# Minibinder design against a gammaproteobacterial CHRD domain-containing protein

The target was a CHRD domain-containing protein from Gammaproteobacteria.

Target sequence: MDILRKVLLISLVFLVQNAEAKYFTDYSSGVTINRIHAHSGGGVTLHITGEVTNLDNCLVTERVHIRADLVGSKNLIAHAMMAFASGKKVGLHASGCEIIPFWGGTHLTPIINNLWVYN

Starting minibinder: SREEELEEAREILEELRENFGDNPELRPLMDMFEENLRAGDQMIVDFENPPPGVPPLTREQLDNQIGQALTSILFALARHVAAAEAAAHHQ

The two are predicted to dock like this:
């Protein structure tokens, strides 16, 4: 079996159907962004303060990540920057946890795919 | 089991390094794959011996998190291996 076929087969073993996004913050309240960290690969990490539900049970709850390859990531980042600059709270949906290479191997960080700005 | 699947994935990484160790486009991806394999192993260790103050995961959550850690890098590797093999046929 050639190496490409082996890589494809093992990728199917690990493939996770991302379930529907779940509230990471309560819908009626939100969190404050206290730091934005842009990564050289294009992803963005938002450091947050506030109560979270963490329904995916990620190991890290004080920061969340927007993947560079997410369709619509630029729009999410733009709204995050506006909320950060204006001091407004945001609500978040997350779909699972990932290791962000910058923080090493045990830092399973929530991956967000929806963000809304309060007021 | 995820333990067995991570071991199979390591065998694939070894084969990738043998075949593409000199390829400057693939080497960073293989390094990332290795980092994420180590993270998968550490998730299993933490599942079996949870660190103080960390809520325990269910088996389903563990398996999903390991899958999420590896899915993106494996698809990236597949795309780049396919490209490297295509370029080799144009020599």
């Amino acid at each position: 079996m050639d190496i490409l076929r082996k890589v494809l087969l093992i990728s199917l073993v690990f493939l996770v159907q991302n379930a529907e996004a779940k509230y990471f913050t309560d819908y009626s309240s939100g969190v404050t962004i206290n730091r934005i960290h842009a990564h050289s690969g294009g992803g963005v990490t938002l450091h947050i303060t506030g109560e979270v539900t963490n329904l995916d049970n990620c190991l890290v709850t004080e920061r969340v990540h927007i993947r560079a390859d997410l369709v619509g990531s630029k729009n999410l980042i733009a709204h995050a920057m506006m909320a950060f600059a204006s001091g407004k709270k945001v609500g978040l949906h997350a779909s699972g946890c990932e290791i962000i290479p910058f923080w090493g191997g045990t830092h399973l960080t929530p991956i967000i795919n929806n963000l809304w700005v309060y007021n | 089991s995820r333990e067995e699947e991570l071991e199979e994935a390591r065998e694939i990484l070894e084969e990738l390094r043998e075949n593409f160790g000199d390829n400057p486009e693939l080497r960073p991806l293989m390094d990332m794959f290795e980092e994420n394999l180590r993270a998968g192993d550490q998730m299993i260790v933490d599942f079996e011996n949870p660190p103080p103050g960390v809520p325990p995961l269910t088996r389903e959550q563990l398996d999903n998190q390991i899958g999420q850690a590896l899915t993106s890098i494996l698809f990236a590797l597949a795309r780049h291996v396919a490209a490297a093999e295509a370029a080799a046929h144009h020599q």

All structures and effects described here were computed from predicted binding interfaces, and none was measured.

## E8P + L74F

Binder E8, in helix 1, grazed target I10, while L74, in helix 3, packed against target I10, S11 and F14. The pair came out as a predicted loss for binding relative to the starting design, which served as the baseline. The variant had no reliable pose. Proline may have disrupted helix 1, or phenylalanine may have crowded the target helix.

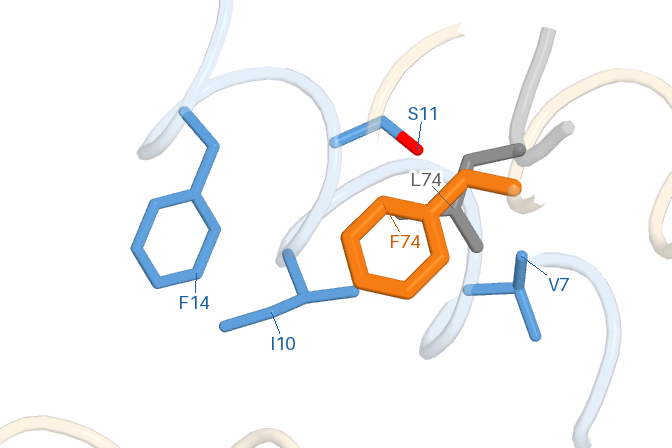
L74F beside target V7, I10, S11 and F14, with the old side chain gray, the new one orange and target residues blue, as in all close-ups. In every panel, a dashed line is a polar contact in that particular model; the discussion ignores those that don't recur across predictions.

## M43W + A69L

Neither M43 in binder helix 2 nor A69 in helix 3 had a consistent target contact. The combination was informative in that it impaired predicted binding. The complex could not be modelled with confidence. Both side chains grew, so crowding was plausible, but the original contacts offered no explanation.

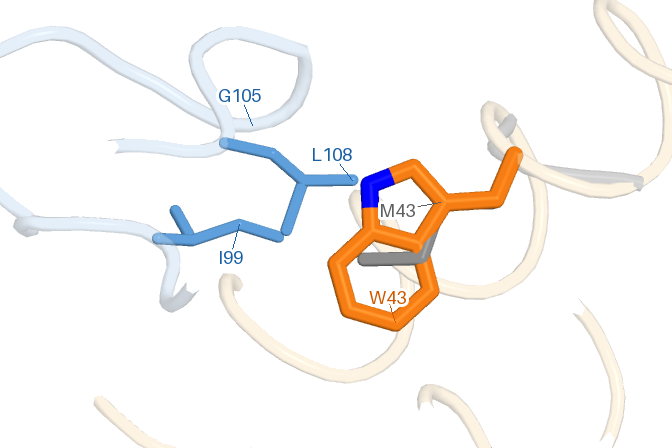
M43W near target I99, G105 and L108, with the variant overlaid on the earlier design's pose.

## S72P

Binder S72, in helix 3, made no lasting contact with the target. In the S72P mutant, predicted binding was roughly preserved, and the baseline was kept. P72 also stayed clear of the target, although the pose shifted and binder N64 met target E20. Proline often strains a helix, but this position seemed to tolerate it.

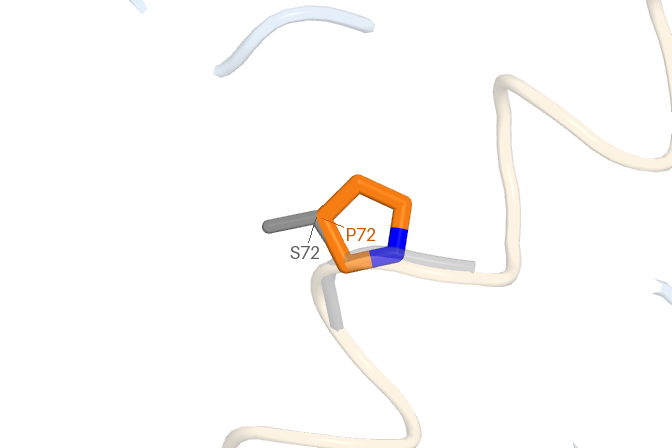
S72P, with the old binder overlaid on the new pose and no target residue near enough to draw.

## A69Y

This mutation changed only binder A69, which had no stable contact with the target. With A69Y, the binder was predicted to bind less avidly. No dependable pose emerged. Together with the earlier variant containing leucine here, this suggested that position 69 had little room for a large side chain.

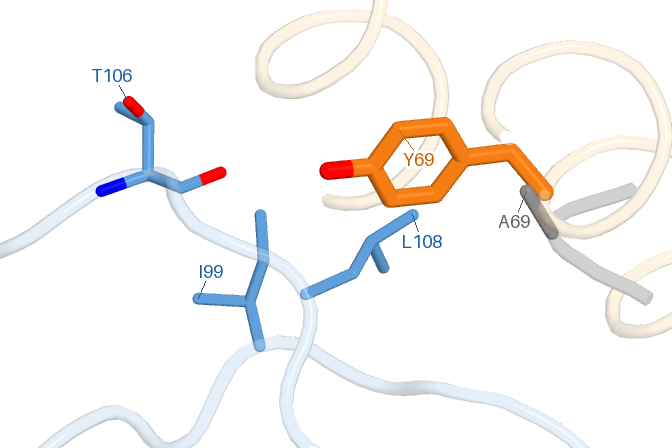
A69Y near target I99, T106 and L108.

## A78L

Binder A78, in helix 3, rested against L8 of the target helix. In the prediction, A78L left the binder holding the target about as tightly, and it was not carried forward. Leucine reached target L4 and V7 as well as L8, and binder E8 and A9 packed against target I10. This hydrophobic patch apparently had space for the larger residue without rewarding it.

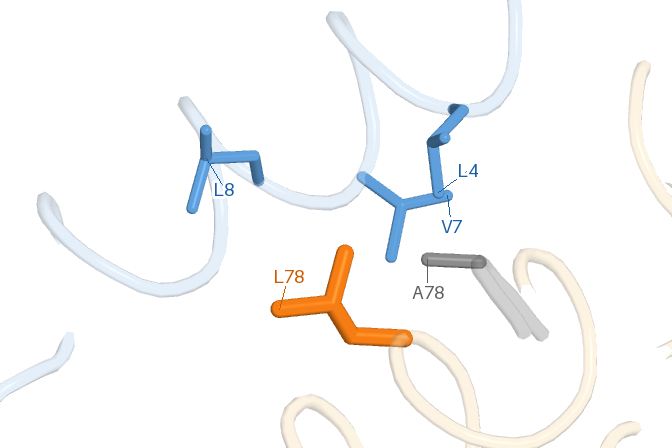
A78L beside target L4, V7 and L8.

## L57F + F75I

Binder L57, in a loop, brushed target N57, and F75, in helix 3, lay against target S11 and L15. These mutations were predicted to disfavor complex formation. The binder's placement became uncertain. Isoleucine may have covered S11 and L15 less well than the aromatic ring, though the loop mutation could equally have been responsible.

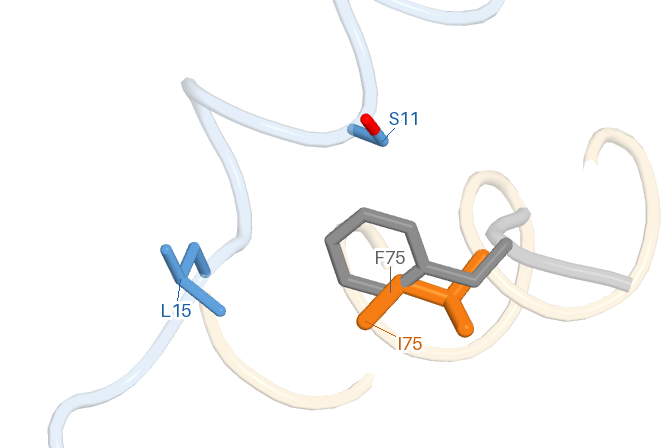
F75I beside target S11 and L15, with the variant overlaid on the earlier design's pose.

## L6F + A82P

Binder L6, in helix 1, contacted target F14, and A82, in helix 3, contacted target L4. The computed result was a loss for binding. There was no trustworthy pose to inspect. A larger ring might have fitted poorly against F14, while proline, which lacks a backbone amide hydrogen, might have distorted helix 3.

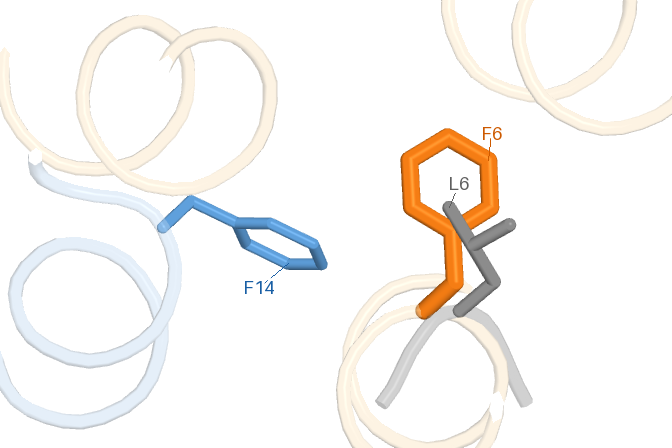
L6F beside target F14, with the variant overlaid on the earlier design's pose.

## M32E + S72P

Binder M32, in helix 2, and S72, in helix 3, both lacked persistent target contacts. Together the mutations improved predicted binding, and this variant became the baseline.

E32 packed against target P101, and P72 lightly touched target R67 and E98. Binder E35 gained a hydrogen bond to the backbone of target G105, while binder N36 and A69 settled against target I99. Helix 2 thus engaged a target loop, which plausibly broadened the interface. Since S72P alone had been neutral, the gain probably required M32E, either by itself or in concert with the proline.

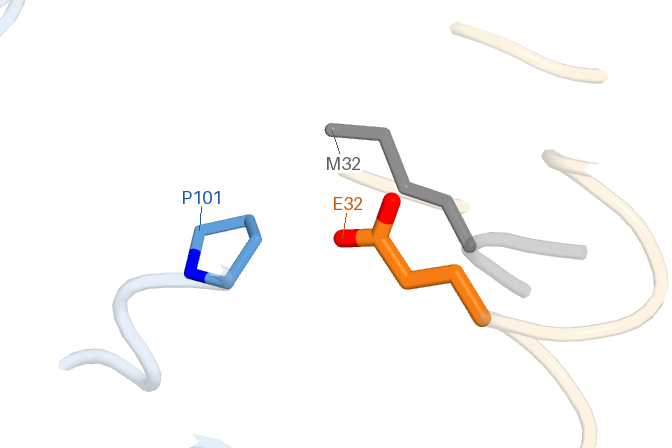
M32E beside target P101.

## E5I

Binder E5, in helix 1, lay against target V13 and F14. For the E5I mutant, predicted binding was sharply diminished. The model gave no credible pose. Although both neighbors were hydrophobic, glutamate may have suited them better because its flexible chain can pack while its charge stays in water. Isoleucine branches close to the backbone and cannot adapt as easily.

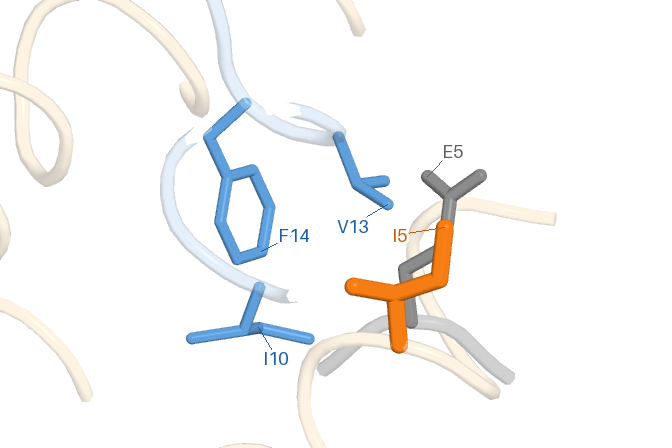
E5I near target I10, V13 and F14.

## L16Y + L74V

Binder L16, in helix 1, packed against target I3 and V7, and L74, in helix 3, against target I10, S11 and F14. With both replaced, the binder was expected to bind far less avidly. Its position on the target was unresolved. Tyrosine may have been too large, or valine too short. Variants with a larger and a smaller residue at 74 had now both lost ground, hinting at a close fit for leucine, but each carried a second mutation.

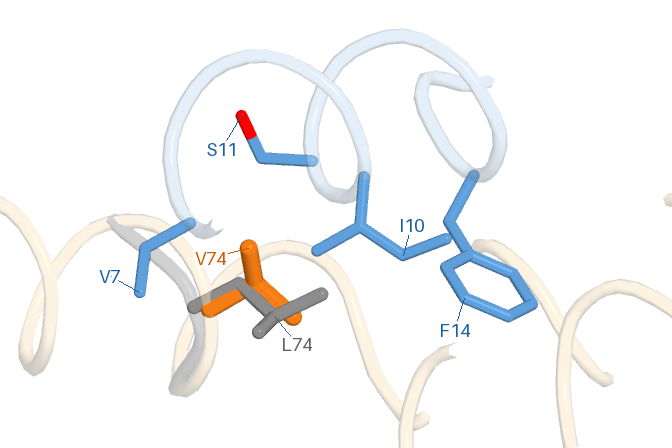
L74V beside target V7, I10, S11 and F14, with the variant overlaid on the earlier design's pose.

## G67F + L70V

In binder helix 3, G67 skimmed target F14 and V16, and L70 pressed against target F14. The modelled effect was to leave the binder holding the target much less tightly. No convincing complex was obtained. Glycine may have allowed a close approach that phenylalanine blocked, and valine may have fallen short of F14; the two effects could not be separated.

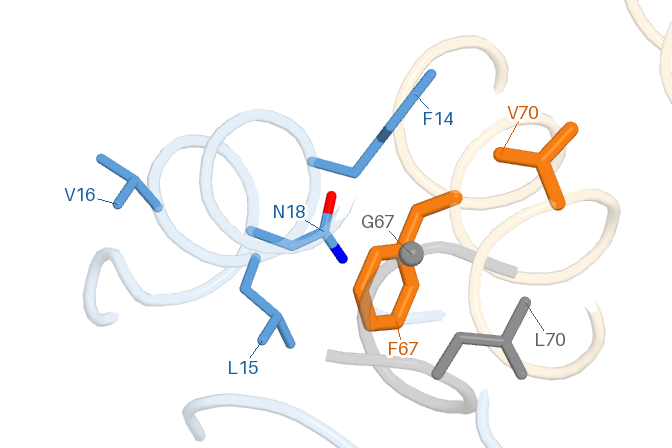
G67F + L70V near target F14, L15, V16 and N18.

## E8Y + L77I

Binder E8, in helix 1, had only a glancing contact with target I10, as did L77, in helix 3, with target V7. The pair was predicted to leave complex formation essentially unaffected, so the baseline stood. Y8 packed against target I10, I77 against target V7, and binder Q68 against target E98. These contacts may have been too peripheral to matter.

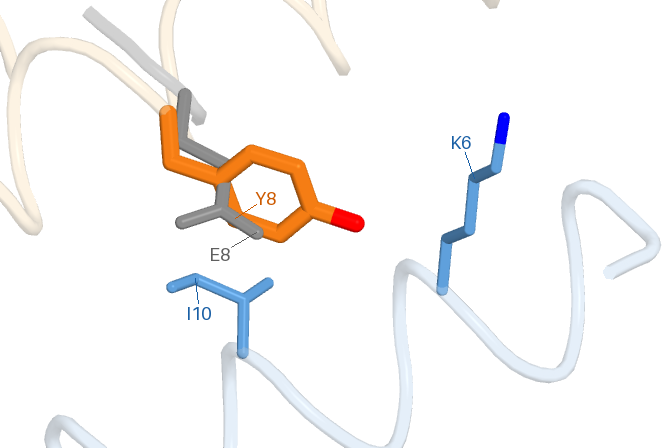
E8Y beside target K6 and I10.

## A9G

Binder A9, in helix 1, placed its methyl group against target F14. A9G amounted to a predicted loss for binding. The pose was no longer well defined. Glycine removes that methyl and makes a helix more flexible, and either change could have loosened the packing around F14.

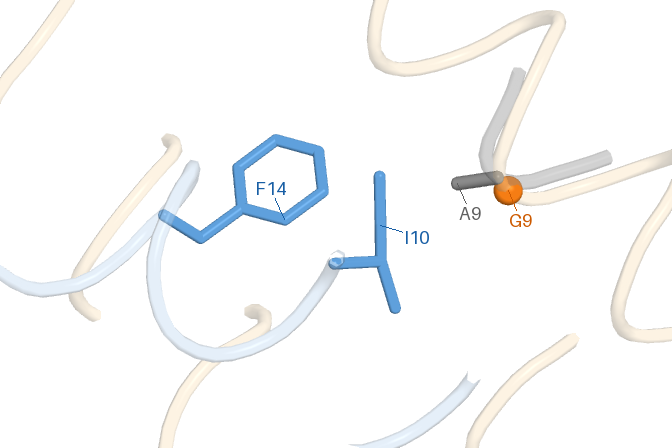
A9G near target I10 and F14.

## Q68Y

Binder Q68, in helix 3, hydrogen-bonded to the backbone of target S95 and C97 and packed against target G96 and C97. The mutation merited attention because it greatly improved predicted binding, and it entered the baseline.

Y68 gave up those backbone bonds but kept the packing, extended it to target V16 and formed a hydrogen bond with target D56. Binder Q61 gained packing and a hydrogen bond with target N57, which binder L57 no longer touched, and binder T71 met target L15. Tyrosine likely suited this mixed site because its ring could lie between V16 and the target strand while its hydroxyl reached an acidic partner.

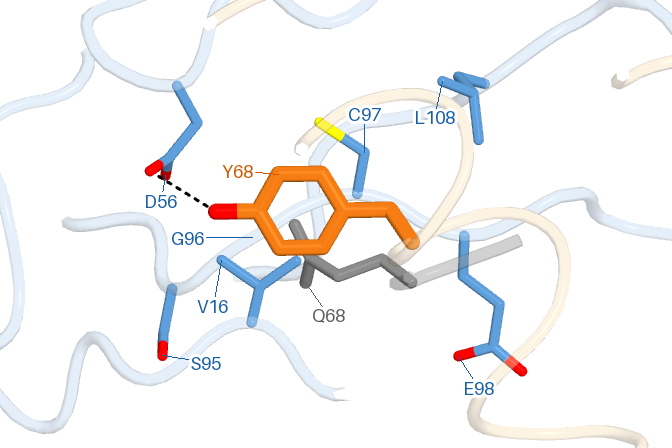
Q68Y among target V16, D56, S95, G96, C97, E98 and L108.

## I12F + A39F

Binder I12, in helix 1, contacted target K6 and I10, and A39, in helix 2, contacted target G105. In the double mutant, computed binding was greatly diminished, and both mutations were dropped.

F12 additionally reached target I3 and V7, and F39 spread onto target T106 and L108. Binder N19 met target I3, and binder A78 met target V7. However, binder L16 lost target I3 and V7, and binder E35 lost its hydrogen bond to target G105. One or both rings may have displaced better-fitting contacts.

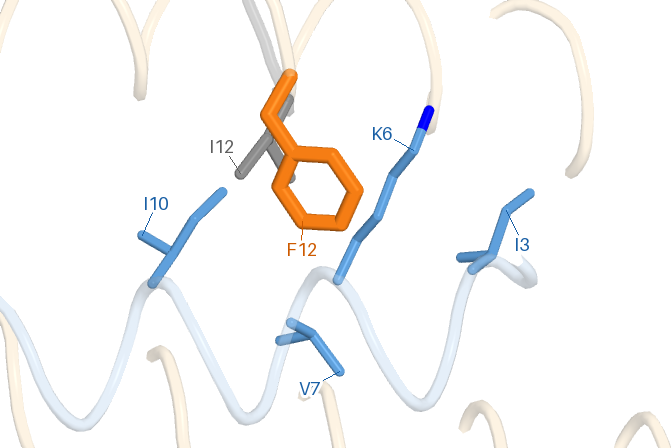
I12F beside target I3, K6, V7 and I10.

## F20H + E35A

Binder F20, in helix 1, packed against target I3. E35, in helix 2, lay against target G105 and hydrogen-bonded to its backbone. With F20H + E35A, the binder was predicted to bind more avidly, and the variant became the baseline.

H20 only just reached target I3, A35 had no consistent target contact, and binder A39 lost its contact with target G105. These losses did not explain the improvement, and neither mutation was tested alone.

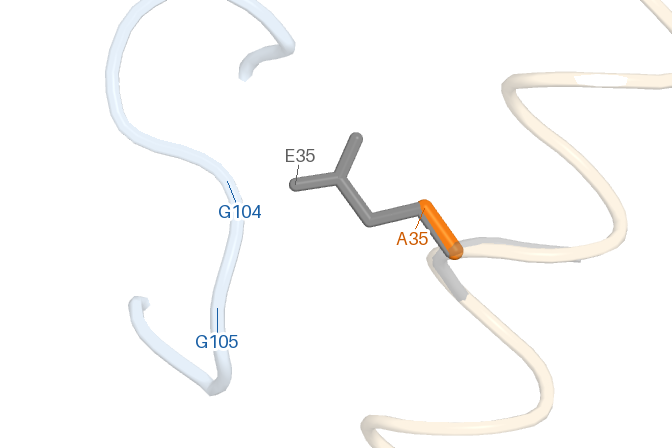
E35A near target G104 and G105.

## Overall best design

The best design carried F20H + M32E + E35A + Q68Y + S72P. Its interface was modelled with confidence, and its predicted binding was far better than that of the starting design.

Final sequence: SREEELEEAREILEELRENHGDNPELRPLMDEFEANLRAGDQMIVDFENPPPGVPPLTREQLDNQIGYALTPILFALARHVAAAEAAAHHQ

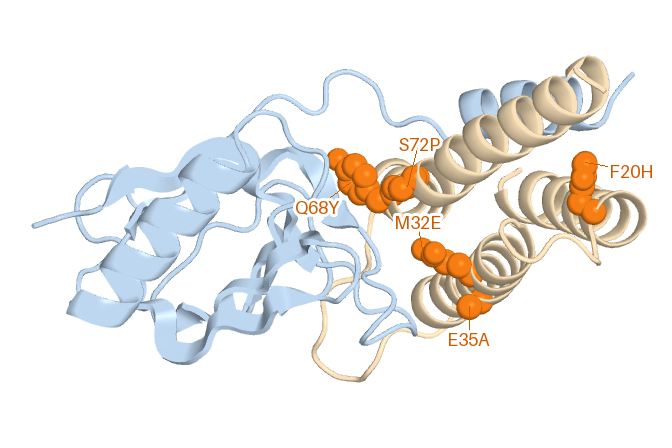
The whole final complex, with the target pale blue, the binder pale orange and the side chains that differ from the start as orange spheres.

## What the target wants from a binder

The predictions favored close, mostly nonpolar packing along the target's N-terminal helix. Target F14 was central, surrounded by binder R2, E5, L6, A9, I66, L70 and L74, with its backbone hydrogen-bonded to binder T71. Single mutations supported keeping glutamate at binder position 5 and alanine at 9. Paired mutations gave weaker support for leucine at 6, 16, 70 and 74, isoleucine at 12, glycine at 67 and phenylalanine at 75. Binder E15 supplied a salt bridge to target K6 throughout the comparison of starting and final designs.

Beyond that helix, the clearest preference was for tyrosine at binder position 68, packing against target V16, G96 and C97 and hydrogen-bonding to target D56. The predictions also favored a small residue at 69, beside target I99, and the M32E + S72P pair, which brought helix 2 against the target loop. F20H + E35A helped as a pair, for reasons that remained unclear.

The predictions argued against isoleucine at 5, glycine at 9, bulk at 69 and phenylalanines at 12 and 39 together. Proline was tolerated at 72, whereas variants containing it at 8 or 82 fared worse. Extra hydrophobic contact from A78L or E8Y + L77I brought no clear predicted benefit, so fit appeared to matter more than added contact.